# Side-chain swaps in a nanobody against a Nocardia DUF4440 protein

The target, a DUF4440 domain-containing protein from Nocardia: MGNVAIMIDHDALVAEIRTLHDDLARWLGRPDSADGLERFEAQTHDEFSMVVMQGSVVTREQLLAGLRGAGNSVPGLTIDIVDIEVLHRSAECAVARFREVHHRPEGAAARLTTALLVPDAQGRNGLRWRSVHETAAGN

The starting nanobody (VHH, 116 residues): QLQLVESGGGLVQAGGSMRLSCAASGTGTLVLTGWHRQAPGKQRELVAKIHKGIPKYDDSVKGRFTISRDNTKNTVYLQMNSLKVEDTAVYYCAALSGDRGVDFYWGQGTQVTVSS

The site includes a target helix running roughly from Glu61 to Gly69 and the loop that follows, through Leu77. Nearby are the target's helical Leu28, loop residues Met53 and Gln54, and strands carrying His102, Arg104, Arg111 and Ala136. Numbering is sequential along each chain and follows no antibody scheme.

All structures and outcomes here are computed, and none has been checked by experiment. Each mutant is built on the current lead, the best design so far, and compared with it.

## 1. Leucine 32 to threonine

The binder's Leu32, in CDR1, rests against target Ala70. With threonine there, predicted affinity falls. Thr32 only grazes target Gly69 and Ser73, so the shorter, more polar side chain probably cannot replace leucine's nonpolar contact.

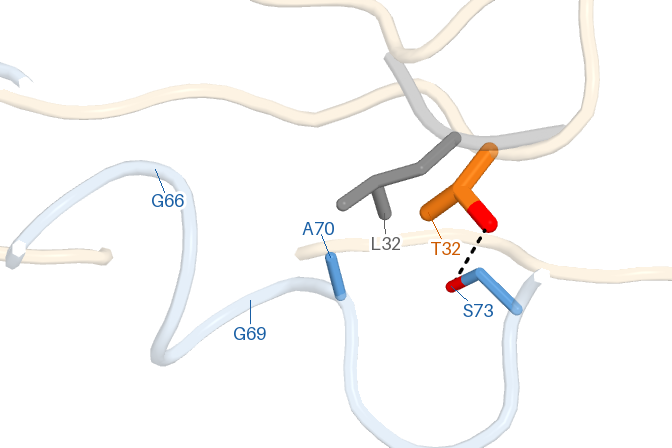
Leucine 32 (gray) to threonine (orange), with target Gly66, Gly69, Ala70 and Ser73 in blue. In every panel, a dashed line is a polar contact in that particular model; the text counts only contacts that most of the models share.

## 2. Valine 102 to leucine, phenylalanine 104 to leucine

In CDR3, Val102 nestles among target Leu28, Val74 and Leu77, while its backbone hydrogen-bonds to target His102 and Arg111. Binder Phe104 covers target Gly66, Leu67 and Ala70.

The double mutant ranks worse and cannot be placed reliably on the target. A longer side chain at 102 may crowd a snug site, but the two swaps are not separated here.

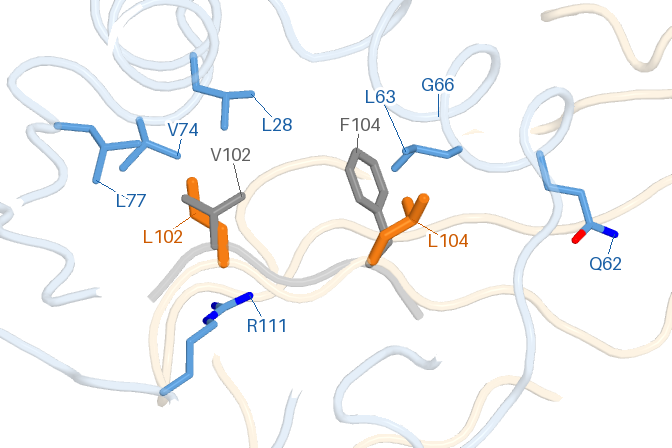
Valine 102 and phenylalanine 104 to leucines, with target Leu28, Gly66, Val74 and Leu77.

## 3. Glycine 98 to threonine

Gly98 in CDR3 makes a backbone hydrogen bond to target Arg104. The threonine mutant is a far better predicted binder and becomes the current lead.

Thr98 hydrogen-bonds to Arg104 and also lies against both it and target Val74. Threonine plausibly suits this mixed patch because it offers a methyl and a hydroxyl, and it may stiffen the loop too. Binder Gln1, Leu96 and Val102 gain packing with target Gln54, Val74 and His102, respectively, while binder Gln43 loses touch with target Glu61.

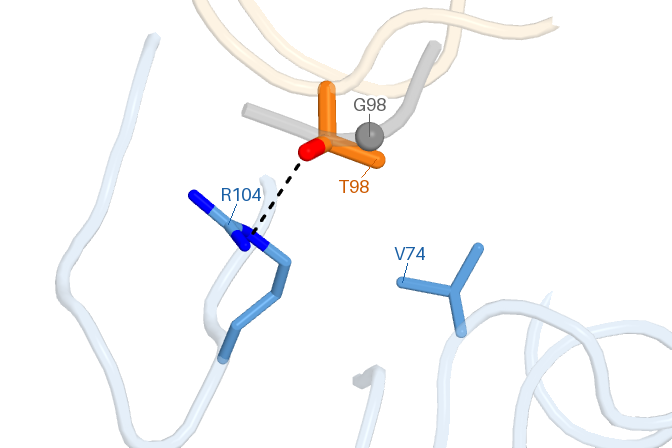
Glycine 98 to threonine, with target Val74 and Arg104.

## 4. Aspartate 103 to histidine, phenylalanine 104 to glutamine

Binder Asp103 touches target Met53, and Phe104 lies over target Gly66, Leu67 and Ala70. Predicted affinity falls sharply, and the binding mode becomes uncertain. Putting a polar amide on a nonpolar patch is a likely cost, though the bulkier histidine could contribute.

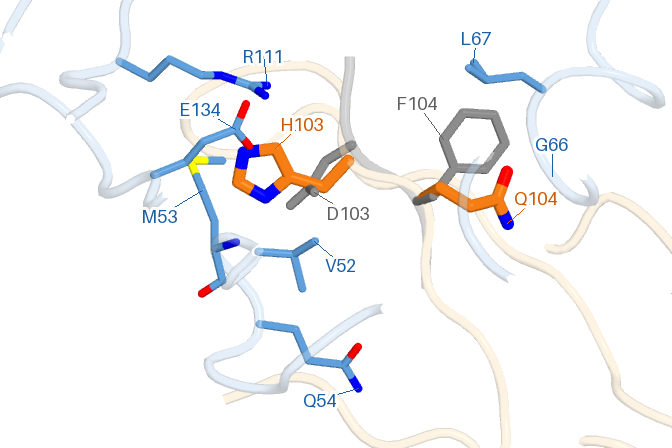
Aspartate 103 to histidine and phenylalanine 104 to glutamine, overlaid on the earlier pose, with target Met53, Gly66, Leu67 and Arg111.

## 5. Valine 31 to leucine

Val31 in CDR1 makes only glancing contact with target Ser73. This mutant ranks far worse, with no dependable placement. So light a contact does not explain the result; perhaps the β-branched valine helps shape CDR1.

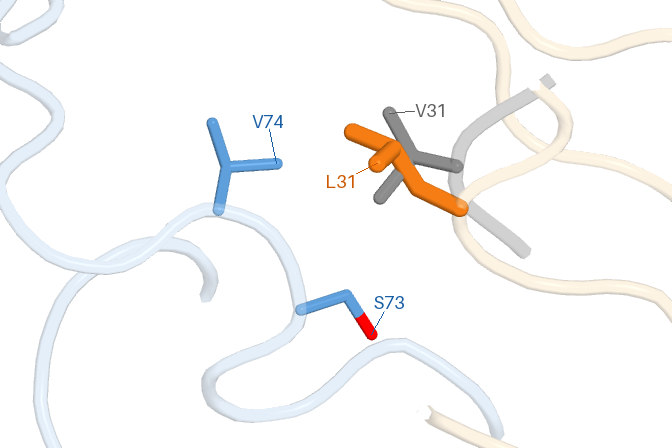
Valine 31 to leucine, with target Ser73 and Val74.

## 6. Aspartate 103 to serine

Binder Asp103 leans on target Met53 and, in the starting model, sits near the likewise negative target Glu134. Predicted affinity rises with serine, and the swap joins Thr98 in the current lead.

Ser103 keeps the Met53 contact and adds a hydrogen bond to target Arg111. A small neutral hydroxyl probably supplies that bond while avoiding repulsion from Glu134. Other contacts shift as well: binder Gln43 regains target Glu61, and binder Arg100 meets target Ala136 but loses a backbone bond to Arg111.

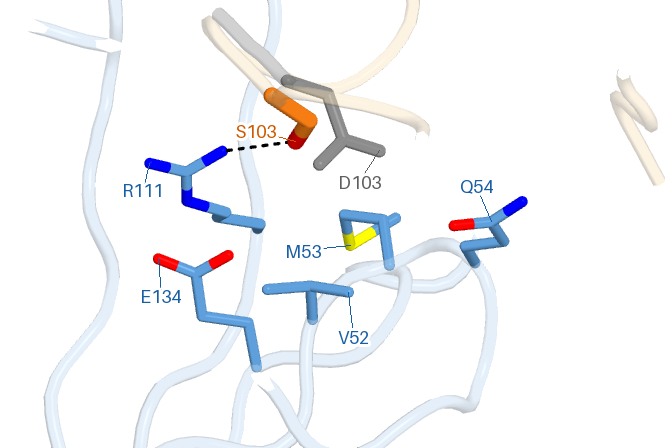
Aspartate 103 to serine, with target Met53, Arg111 and Glu134.

## 7. Phenylalanine 104 to proline

The ring of binder Phe104 spans target Gly66, Leu67 and Ala70. Proline gives a much poorer predicted binder, whose position on the target is unresolved. It has less reach, lacks a backbone NH and restricts the chain, any of which could disturb this end of CDR3.

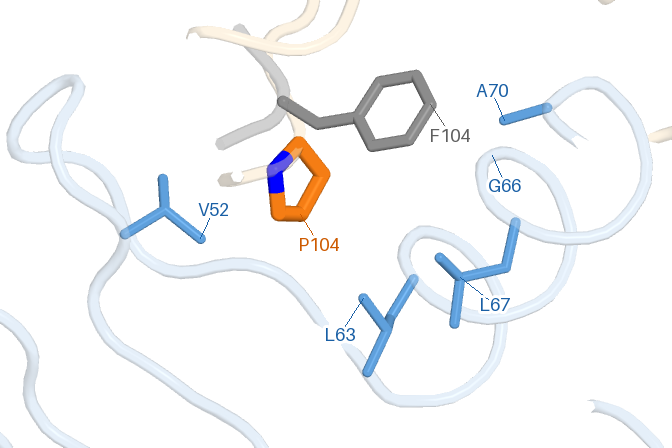
Phenylalanine 104 to proline, with target Gly66, Leu67 and Ala70.

## 8. Leucine 96 to valine, phenylalanine 104 to leucine

Leu96 in CDR3 brushes target Leu28, Ala70, Ser73 and Val74, while Phe104 sits on target Gly66, Leu67 and Ala70. The pair ranks better, and both swaps are carried forward.

Val96 remains a marginal contact, and Leu104 holds Gly66 and Leu67 without Ala70. Neither swap can take the credit alone, but an aromatic ring is evidently unnecessary at 104 here. That points to leucine at 102 as the likelier problem in mutant 2.

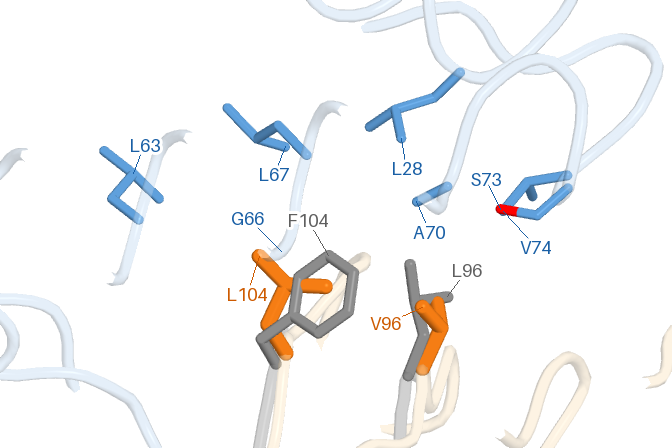
Leucine 96 to valine and phenylalanine 104 to leucine, with target Gly66, Leu67, Ala70 and Val74.

## 9. Lysine 49 to arginine, leucine 104 to glutamine

Lys49 in CDR2 hydrogen-bonds to the backbone of target Gly69, and binder Leu104 contacts target Gly66 and Leu67. The result is a large fall in predicted affinity.

Arg49 touches Gly69 without that bond, and Gln104 moves to target Leu63, bonding to its backbone. Binder Leu32 also loses target Ala70 and Ser73. The new polar contacts apparently fail to repay the lost ones, though either swap could be responsible.

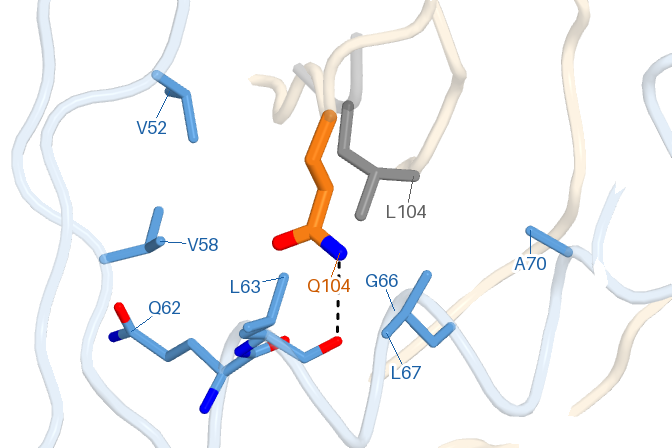
Leucine 104 to glutamine, with target Leu63, Gly66 and Leu67.

## 10. Lysine 52 to aspartate

Lys52 in CDR2 only just reaches target Pro75. Predicted affinity is essentially unchanged, so the current lead keeps lysine. Asp52 has no lasting target contact, and binder Gln43 slips off target Glu61. Tolerance of a charge reversal suggests that position 52 is peripheral.

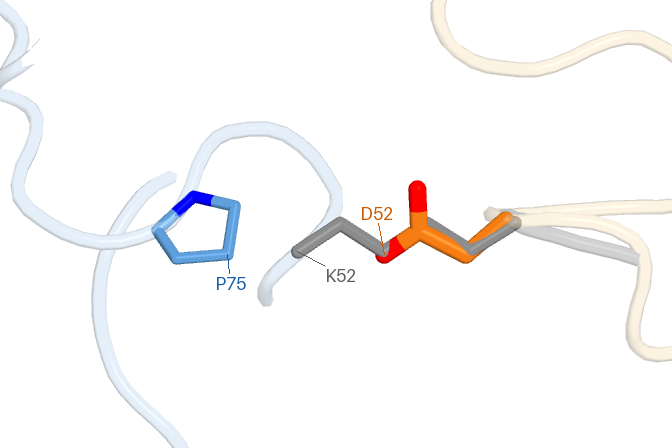
Lysine 52 to aspartate, with target Pro75.

## 11. Arginine 100 to glutamate, tyrosine 105 to arginine

In CDR3, Arg100 lies along target Met53 and Ala136, and Tyr105 against target Gln54. This mutant is a poorer predicted binder.

Glu100 retains only Met53, Arg105 still meets Gln54, and binder Ser103 loses its bond to target Arg111. Those losses may account for the drop, but cannot be assigned to one swap.

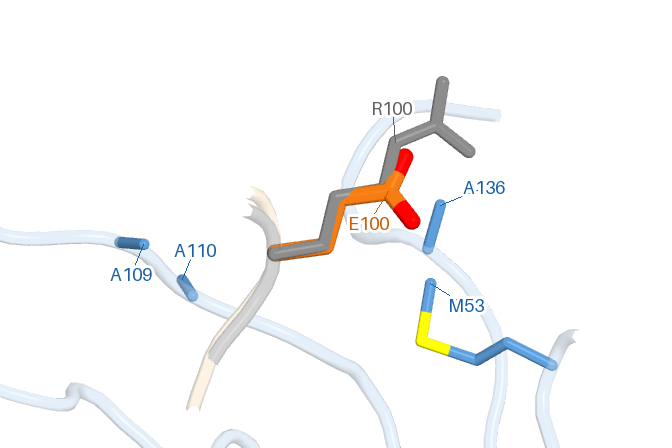
Arginine 100 to glutamate, with target Met53 and Ala136.

## 12. Leucine 32 to threonine, lysine 52 to phenylalanine

Binder Leu32 now contacts both Ala70 and Ser73 of the target, while Lys52 skims target Pro75. Together the swaps rank far worse and leave the complex poorly defined. Threonine already carried a cost in mutant 1, so it probably contributes; the phenylalanine's share is unknown.

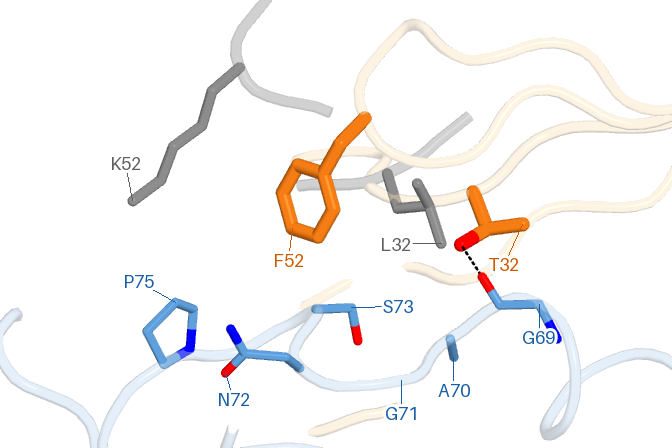
Leucine 32 to threonine and lysine 52 to phenylalanine, with target Ala70, Ser73 and Pro75.

## 13. Histidine 51 to glutamine, serine 103 to leucine

His51 in CDR2 rests on target Ser73 and hydrogen-bonds to its backbone. Binder Ser103 touches target Met53 and bonds to target Arg111. Predicted affinity falls steeply.

Gln51 turns to target Gly71 and Asn72, and Leu103 meets Met53 and Gln54 without the Arg111 bond. Binder Leu32 loses its packing and Lys49 its hydrogen bond, which suggests that the nanobody has shifted along the target loop.

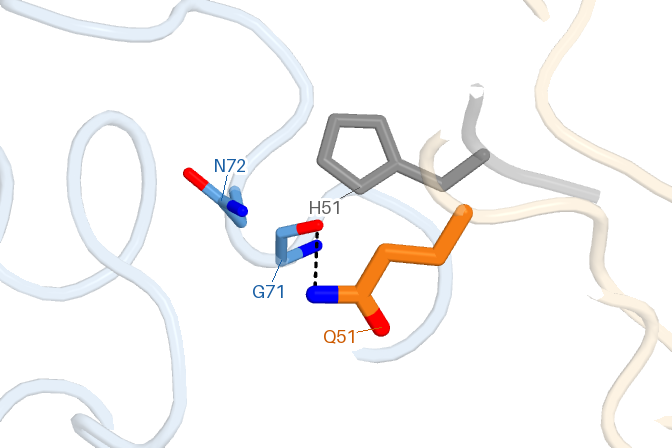
Histidine 51 to glutamine, with the earlier binder overlaid on the new pose beside target Gly71 and Asn72.

## 14. Serine 103 to tyrosine

Binder Ser103, which contacts target Met53 and Arg111, changes alone this time. The mutant is a far poorer predicted binder, with no trustworthy pose. Tyrosine keeps a hydroxyl but carries it on a large ring, so size probably matters here as well as hydrogen bonding.

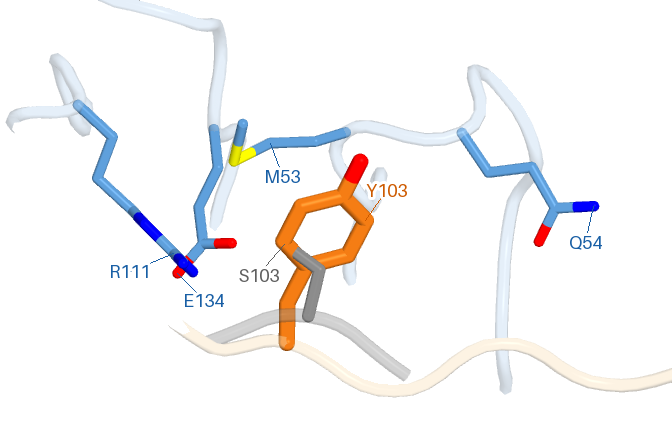
Serine 103 to tyrosine, with target Met53, Gln54, Arg111 and Glu134.

## 15. Histidine 51 to tyrosine, leucine 104 to phenylalanine

Binder His51 bonds to the backbone of target Ser73, and Leu104 covers target Gly66 and Leu67. This combination ranks worse.

Tyr51 lies against Ser73 and target Pro75 without the hydrogen bond, while Phe104 touches Gly66 and Ala70 but misses Leu67. Either loss could matter, so this does not establish that leucine beats phenylalanine at 104.

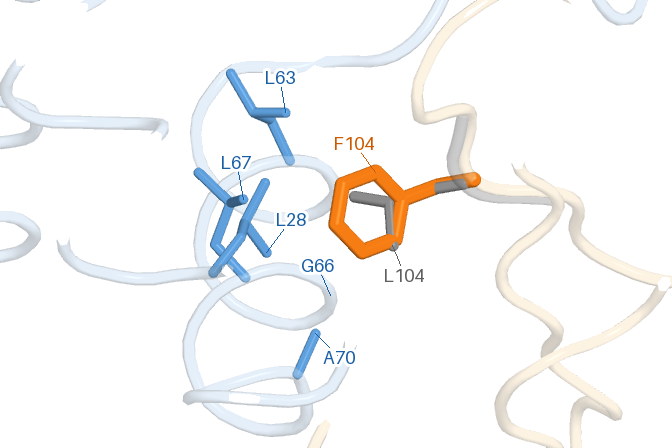
Leucine 104 to phenylalanine, with target Gly66, Leu67 and Ala70.

## 16. Lysine 49 to serine

Binder Lys49 donates a hydrogen bond to the backbone of target Gly69, at the end of the helix. With serine, predicted affinity falls.

Ser49 still touches Gly69 but makes no such bond. Binder Leu32 loses its packing and His51 its bond to target Ser73, despite new contacts elsewhere with target Ala65, Arg68 and Ala70. Helix ends expose carbonyls that suit lysine's amine, and that link may keep the neighboring contacts aligned.

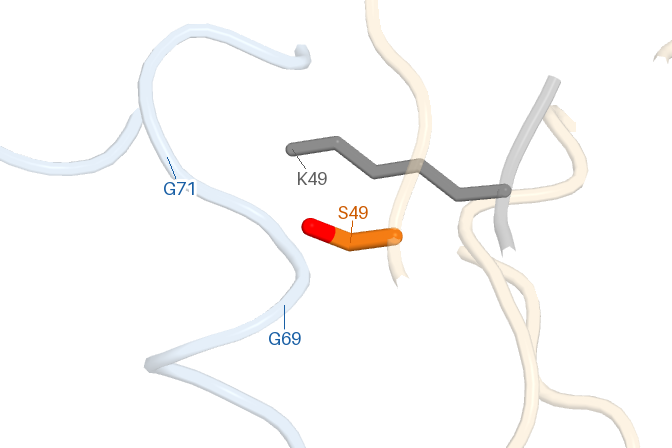
Lysine 49 to serine, with target Gly69 and Gly71.

## 17. Lysine 49 to methionine, glycine 101 to aspartate

Binder Lys49 bonds to target Gly69, and Gly101 in CDR3 lightly touches target His102, Ala109 and Arg111. The mutant ranks far worse, and its docking is uncertain. Methionine cannot donate lysine's hydrogen bond, and aspartate may crowd the target strands or strain the loop, but their effects cannot be told apart.

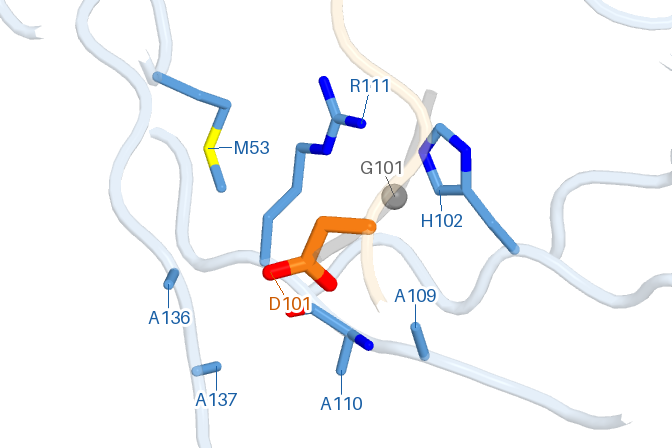
Glycine 101 to aspartate, with target His102, Ala109 and Arg111.

## What this target wants from a binder

The best design of the series is mutant 8, a far better predicted binder than the start, with a confidently modelled interface. It carries leucine 96 to valine, glycine 98 to threonine, aspartate 103 to serine and phenylalanine 104 to leucine.

Its sequence: QLQLVESGGGLVQAGGSMRLSCAASGTGTLVLTGWHRQAPGKQRELVAKIHKGIPKYDDSVKGRFTISRDNTKNTVYLQMNSLKVEDTAVYYCAAVSTDRGVSLYWGQGTQVTVSS

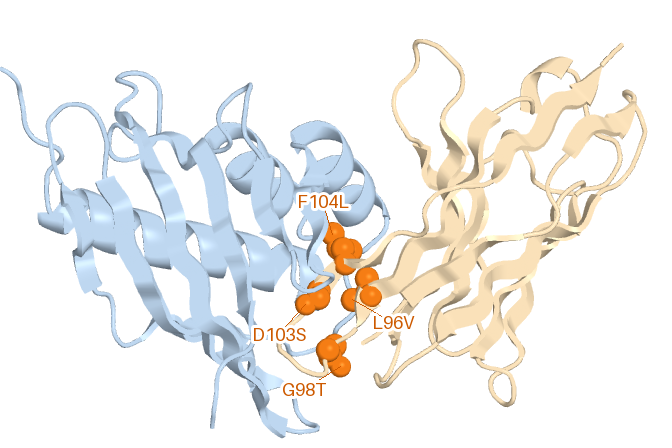
The final complex, with the target pale blue, the binder pale orange and the side chains that differ from the start as orange spheres.

The predictions favor a CDR3 with compact, well-matched side chains. The clearest evidence is for threonine at 98, against target Val74 and Arg104, and for small, neutral serine at 103, beside target Met53 and Arg111. Valine at 102 fits the target's Leu28, Val74 and Leu77 cluster, and a hydrophobic residue such as leucine at 104 covers target Gly66 and Leu67.

Outside CDR3, they favor nonpolar Leu32 on target Ala70, with Lys49 and His51 hydrogen-bonding to the target backbone at Gly69 and Ser73. Framework residues Gln1, Gln43, Arg44 and Trp106 add contacts, though none is varied here.

The predictions argue against tyrosine at 103, proline at 104, leucine at 31, threonine at 32 and serine at 49. Paired swaps suggest, less firmly, avoiding other bulky residues at 103, glutamine at 104 and a longer side chain at 102.